Designing a minibinder against a HicB family antitoxin

The target is a type II toxin-antitoxin system HicB family antitoxin from unclassified Candidatus Micrarchaeota.

Target sequence: MRMFGFSVVIFPEAGSYSAWCPDLDVASQGDTLEEAIANLKEALELHVECLSPSELQEIRKRQGTKLMTTIEIPVSN

Starting binder: PSDVEIAEEVLRSSLSTLVRALILAERIVRDPGFAEAVRRAAAKYPGDEQIKTAGKLAEKIAELPREKREFIKRGVLALQ

Predicted complex (target, then binder):
Amino acid sequence: MRMFGFSVVIFPEAGSYSAWCPDLDVASQGDTLEEAIANLKEALELHVECLSPSELQEIRKRQGTKLMTTIEIPVSN
Amino acid sequence: PSDVEIAEEVLRSSLSTLVRALILAERIVRDPGFAEAVRRAAAKYPGDEQIKTAGKLAEKIAELPREKREFIKRGVLALQ
């Protein structure tokens, strides 16, 4: 068994949470944060099951080298 | 257009793999025979890994309970 890491971005909504994985452009939603994450995980698992060996190799190459940051830009008033 | 041509149009679109699979899955749910059209359309492009993935994913999504399909659809729509 091999564990792959995937990035998750959460967007709180009115009454729900949207979850997005930019690595595969997969999305889901839930009524709670925990549910949104669980639903996204399930959708990701289905997506990964369908990937070809070459597609999976591309994802494997990106394991362990991810960085997250923010940048600031000027915005007109 | 034929079912194969309809499936082919979706598989070749610029939409993400998941969005293509969702569109095809909704049709498969209403018309299970459409799954064969998806497989035949994808077979026209054997070197296109994303088309193959989208076609396989469509069938797996169509097999999900309706509630699970709806959460995926809602997530996609919320991010547009």
């Amino acid at each position: 068994m091999r564990m792959f890491g995937f990035s998750v971005v959460i967007f709180p909504e009115a009454g729900s949470y949207s979850a997005w994985c930019p690595d595969l452009d997969v999305a889901s939603q839930g009524d709670t944060l925990e549910e949104a994450i669980a639903n996204l995980k399930e959708a990701l698992e289905l997506h990964v099951e369908c990937l070809s060996p070459s597609e999976l190799q591309e994802i494997r190459k990106r394991q362990g080298t991810k960085l997250m940051t923010t940048i600031e830009i000027p915005v007109s008033n | 257009p034929s079912d194969v041509e309809i499936a082919e149009e979706v598989l070749r679109s610029s939409l993400s793999t998941l969005v293509r699979a969702l569109i095809l899955a909704e049709r498969i749910v209403r018309d299970p025979g459409f799954a064969e059209a998806v497989r035949r359309a994808a077979a026209k492009y054997p070197g296109d890994e994303q088309i193959k993935t989208a076609g396989k994913l469509a069938e797996k999504i169509a097999e999900l309970p309706r509630e699970k399909r709806e959460f995926i659809k809602r997530g996609v729509l919320a991010l547009q």

Every structure here is a prediction, and every binding outcome is inferred from those predictions rather than measured.

Could K60L, in the binder's helix 4, boost binding to the target?

Result: No, predicted binding falls far below that of the parent, the best design so far. Binder Lys60 packs against target Leu46 and Cys50 and forms a salt bridge with target Glu49. Leucine keeps hydrocarbon but gives up the charge, which may be why the variant has no reliable binding pose. The starting design remains the parent.

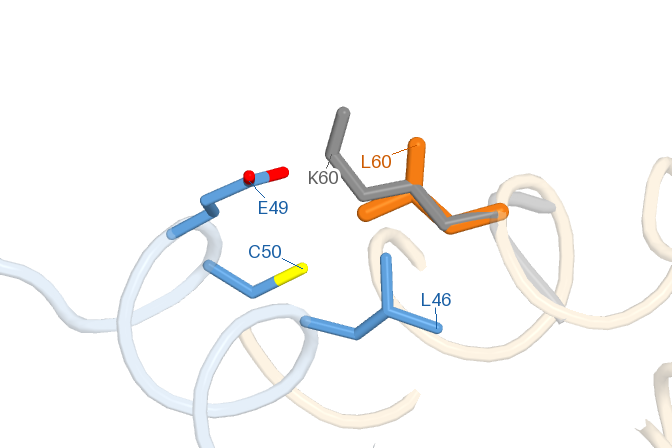
K60L laid onto the parent's pose, with the old side chain gray, the new one orange, and target Leu46, Glu49 and Cys50 blue. These views use one predicted model apiece and draw its polar contacts as dashes; the discussion ignores those that don't recur across predictions.

What does T53K, also in helix 4, do to affinity?

Result: It sharply reduces predicted affinity and is dropped. Binder Thr53 hydrogen-bonds to target Glu55 and the Cys50 backbone while nestling against Cys50 and Leu51. With lysine, the binder cannot be placed with confidence; a long side chain probably does not fit this close polar site.

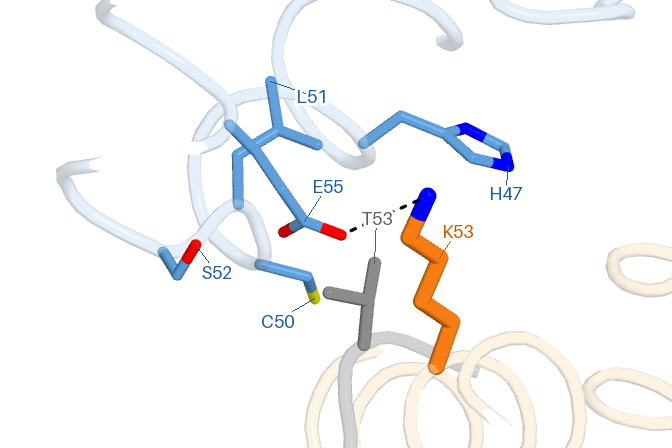
T53K beside target Cys50, Leu51 and Glu55.

Is there any binding benefit from L18M, in helix 2?

Result: No benefit and no harm are predicted. Binder Leu18 rests on target Val26, and the flexible methionine also reaches target His47. Elsewhere, binder Glu67 is no longer near the like charge of target Glu35. These changes bring no net gain, so leucine stays.

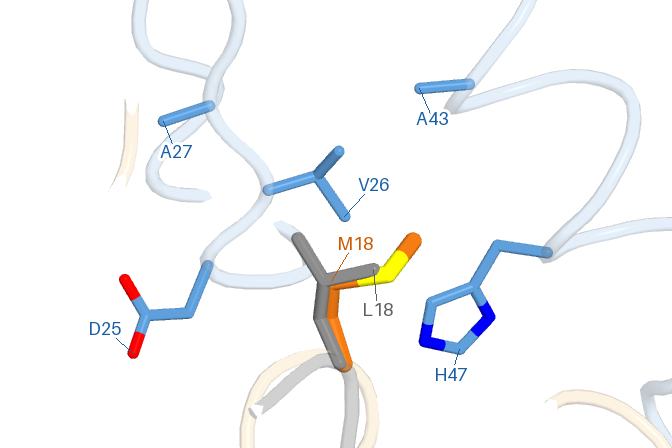
L18M with target Val26, Ala43 and His47.

Does binding survive K60R, in helix 4, intact?

Result: Yes, and it is predicted to improve. Binder Arg60 keeps the packing against target Leu46 and the salt bridge with target Glu49, though it leaves Cys50. Arginine's broad charged group may pair better with the glutamate, but the contacts do not establish that. K60R is carried forward.

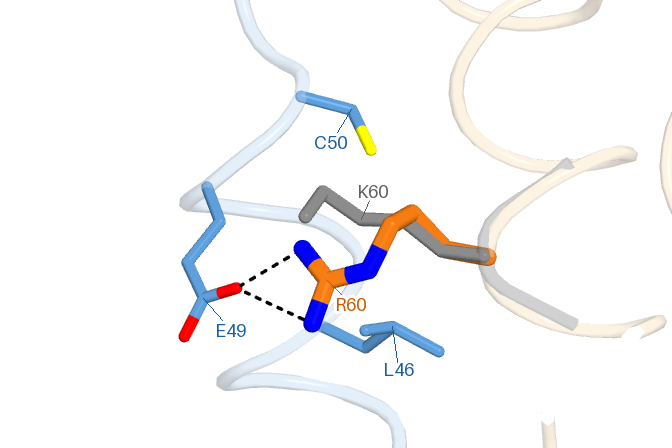
K60R next to target Leu46, Glu49 and Cys50.

Could T53R+A78L, in helices 4 and 5, strengthen binding?

Result: No, it is predicted to weaken binding greatly, and the parent stands. No dependable pose emerges. Arginine displaces the threonine that bonds to target Cys50 and Glu55, while leucine adds bulk where binder Ala78 grazes target Glu13, Ser18 and Gln29. The resemblance to T53K casts suspicion on Arg53, but either swap could contribute.

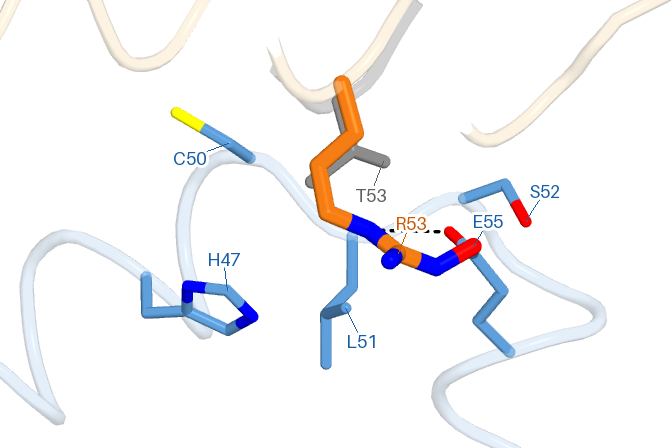
T53R among target Cys50, Leu51 and Glu55.

What does A78S, in helix 5, do to affinity?

Result: It leaves predicted affinity about where it was. Serine turns the alanine's faint contact into hydrogen bonds with target Glu13 and Ser18. Polar groups give up bonds to water when they pair, which may cancel the gain. Alanine stays.

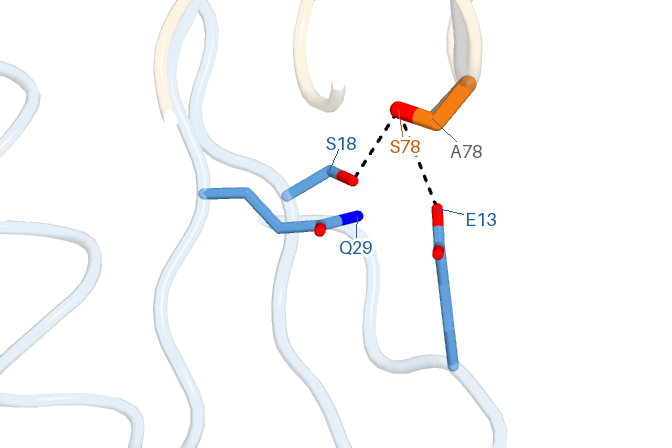
A78S facing target Glu13, Ser18 and Gln29.

Is there any binding benefit from K68H, in helix 5?

Result: None. It is a large predicted liability and is discarded. Binder Lys68 lies against target Glu42 and forms a salt bridge with it. Histidine is shorter and mostly uncharged at neutral pH, so it probably cannot sustain that pairing, and the variant's placement becomes uncertain.

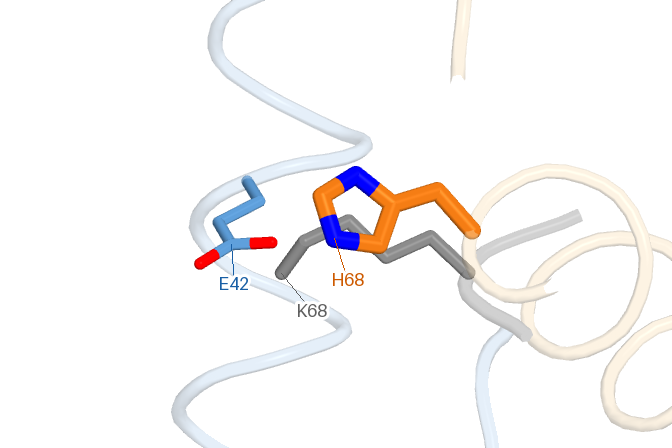
K68H opposite target Glu42.

Does binding survive E49K+I61Y, both in helix 4, intact?

Result: No, modelled binding weakens, and neither swap is kept. In this parent, binder Glu49 hydrogen-bonds to target Ser52 and Ser54. Lysine removes a like-charge pairing with target Glu55 and keeps the Ser54 bond, but loses Ser52. Binder Tyr61 gains packing against target Leu46, while binder Thr17 and Thr53 part from target His47 and Leu51, respectively. The swaps' effects cannot be separated.

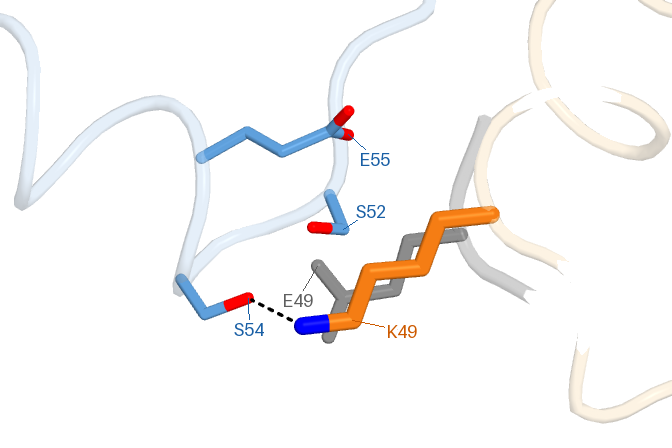
E49K near target Ser52, Ser54 and Glu55.

Could L64N+K68H, in a loop and the following helix 5, boost binding?

Result: No, predicted binding drops steeply, and the parent is unchanged. The variant, which has no trustworthy pose, replaces both the leucine against target Leu46 and the lysine paired with target Glu42. K68H alone causes a large loss, so this says little about Asn64.

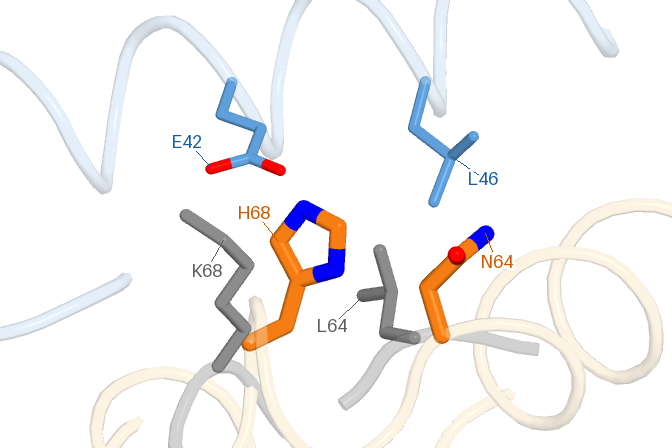
L64N+K68H laid onto the parent's pose, with target Glu42 and Leu46.

What does I61G, in helix 4, do to affinity?

Result: It greatly reduces computed affinity, so isoleucine stays. Binder Ile61 only brushes target Leu46, and that contact hardly explains why the variant lacks a convincing pose. Glycine may destabilize the helix or remove packing within the binder itself.

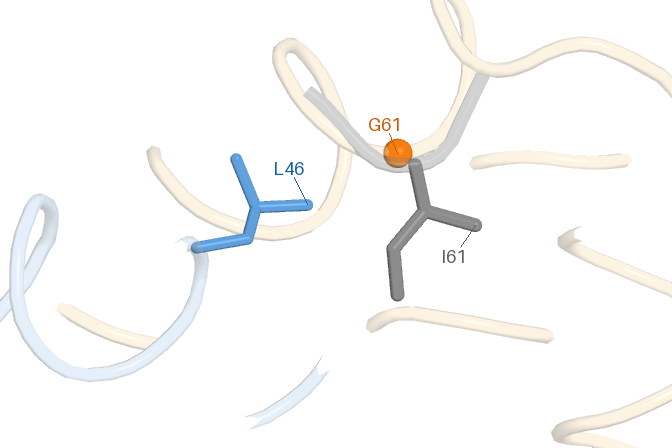
I61G beside target Leu46.

Is there any binding benefit from Q50S+F71R, in helices 4 and 5?

Result: Yes, a large predicted benefit. Binder Phe71 lies across target Gln29, Gly30 and Asn39. Arginine preserves the backbone-to-backbone hydrogen bond and packing with Gln29, bonds further to that residue, and forms salt bridges with target Asp31 and Glu35. Binder position 50 touches target Glu55 only lightly with either side chain. Matching the acidic patch is the likelier explanation, although neither swap is tested alone. Both are carried forward.

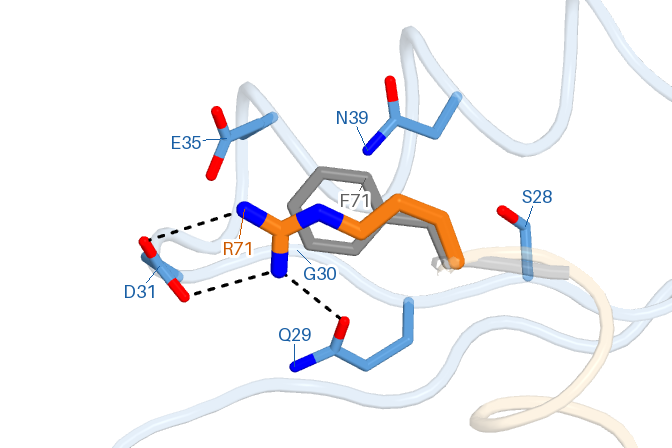
F71R with target Gln29, Asp31, Glu35 and Asn39.

Does binding survive I72S, in helix 5, intact?

Result: No, it is predicted to weaken. Binder Ile72 sits against target Ala43, whereas serine scarcely reaches Ala27, Ser28 and Ala43. The small polar side chain probably leaves a nonpolar space underfilled, and the swap is dropped.

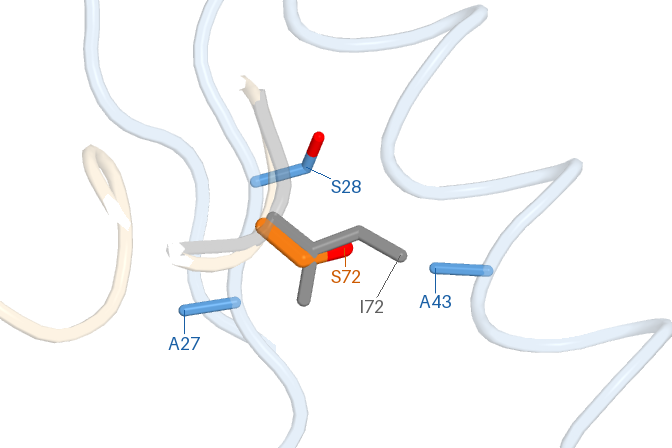
I72S near target Ala27, Ser28 and Ala43.

Could L18W, in helix 2, tighten the binder's hold?

Result: Yes, it is expected to boost binding. Where leucine rests on target Val26, tryptophan spreads over Asp25, Val26, Ala43 and His47. Binder Ser16 also gains a hydrogen bond to target Asp25, although binder Ile72 loses its packing with Ala43. The broad ring seems to fill this surface better than leucine or methionine. L18W joins the parent.

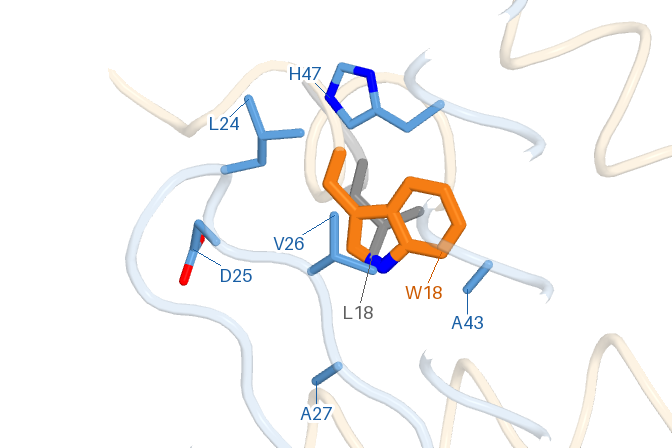
L18W against target Asp25, Val26, Ala43 and His47.

What does V19I, the next position in helix 2, do to affinity?

Result: It leaves predicted affinity essentially alone. Valine and isoleucine both just skim target Asp25, so the added carbon apparently finds nothing useful to cover. Valine stays.

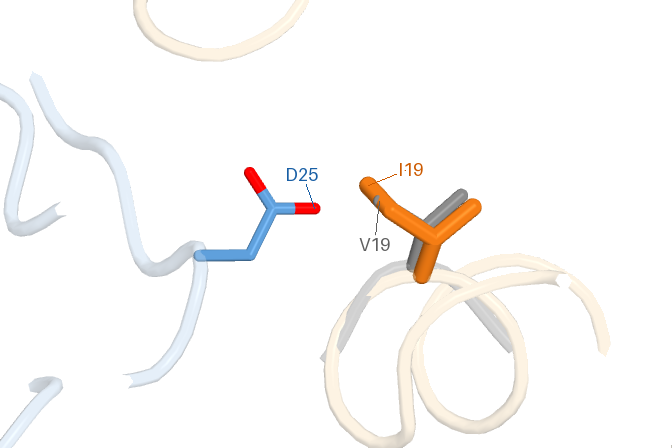
V19I beside target Asp25.

Is there any binding benefit from R60K, which restores the lysine in helix 4?

Result: No benefit and no harm are predicted, so Arg60 remains. Both side chains lean on target Leu46 and pair with target Glu49. Arginine's earlier advantage does not show in this parent, suggesting that a long, positive side chain is the main requirement.

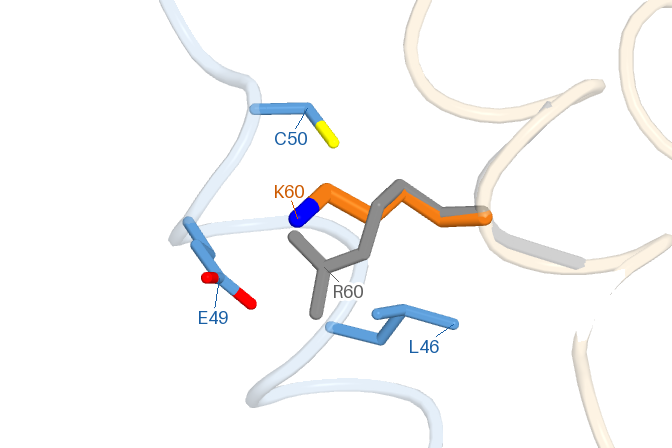
R60K with target Leu46, Glu49 and Cys50.

Does binding survive L64D, in the loop before helix 5, intact?

Result: No, predicted binding weakens severely, and the swap is discarded. Binder Leu64 now only grazes target Leu46, as does aspartate. Farther away, binder Ser16 and Thr17 lose target Asp25 and His47, while binder Trp18 gains a hydrogen bond to His47 and Lys68 gains packing with target Glu42. A charge near the nonpolar Leu46, or a disturbed loop, may shift how the binder sits.

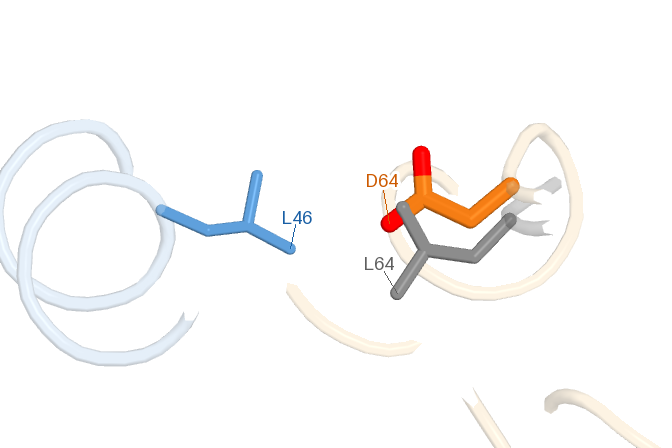
L64D next to target Leu46.

Could E49W+R74A, in helices 4 and 5, boost binding?

Result: No, a large loss of binding is predicted, and the parent stands. Binder Trp49 still touches target Ser52 and Glu55 but lacks the glutamate's hydrogen bond to Ser52. Binder Ala74 still contacts target Gln29, as arginine does. The missing bond is a plausible cause, though removing the arginine may also matter.

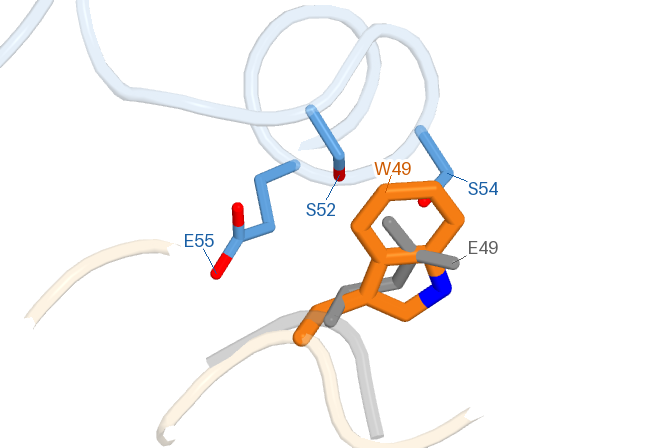
E49W among target Ser52, Ser54 and Glu55.

What does E49R+L79D, also in helices 4 and 5, do to affinity?

Result: It sharply reduces predicted affinity and is dropped. Binder Arg49 bonds to target Ser54 instead of Ser52. Binder Leu79 packs against target Phe11 and Trp20, whereas aspartate, a poor match for aromatic rings, makes no lasting contact. Target Gln29 also loses a hydrogen bond from binder Arg71 and packing from Arg74, while Arg71 picks up target Asn39. Either swap could be responsible.

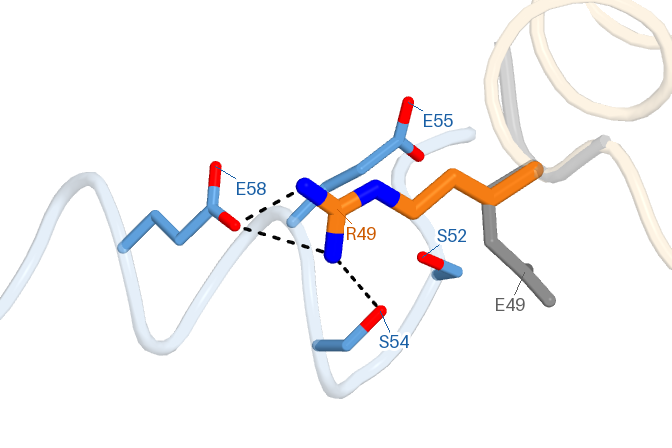
E49R near target Ser52, Ser54, Glu55 and Glu58.

Is there any binding benefit from E49V alone, in helix 4?

Result: None. It is a large predicted liability, so glutamate stays. Valine keeps contact with target Glu55 but loses both packing and hydrogen bonding with Ser52. Binder Ser16 and Thr17 again lose their partners, despite a new bond from binder Trp18 to target His47 and packing of binder Ile72 against target Ala43. This suggests that the glutamate helps hold the whole binder in position.

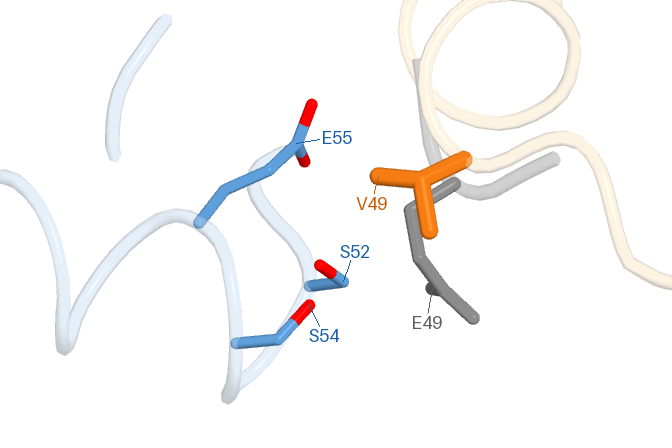
E49V with target Ser52, Ser54 and Glu55.

The best design overall is L18W+Q50S+K60R+F71R. It has a confidently modelled interface and is predicted to bind far better than the start.

Final binder: PSDVEIAEEVLRSSLSTWVRALILAERIVRDPGFAEAVRRAAAKYPGDESIKTAGKLAERIAELPREKRERIKRGVLALQ

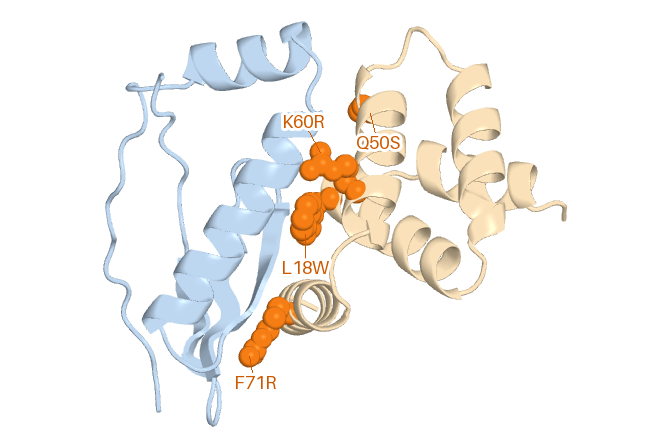
The final complex, with the target pale blue, the binder pale orange, and side chains that differ from the start as orange spheres.

For this target, the predictions favor long, positive binder side chains facing its acidic residues: arginine or lysine at 60 for target Glu49, lysine at 68 for Glu42, and probably arginine at 71, introduced together with Ser50, for Asp31 and Glu35. They favor a broad aromatic ring at binder position 18, over target Val26, Ala43 and His47. Binder Thr53 and Glu49 appear worth keeping for their hydrogen bonds to target Cys50, Glu55 and Ser52.

Nonpolar contacts complete the modelled interface. Binder Leu79 covers target Phe11 and Trp20, though it is never swapped alone, and the untested binder Leu57 lies against target Leu46, His47 and Cys50. The predictions also favor keeping binder Ile61, Leu64 and Ile72, even where their direct contact is light.

They argue against long, positive residues at binder position 53, losing the charge at 60 or 68, valine at 49, glycine at 61, aspartate at 64 and serine at 72. Extra contacts alone, such as those from Met18 or Ser78 in the binder, are not enough to improve predicted binding.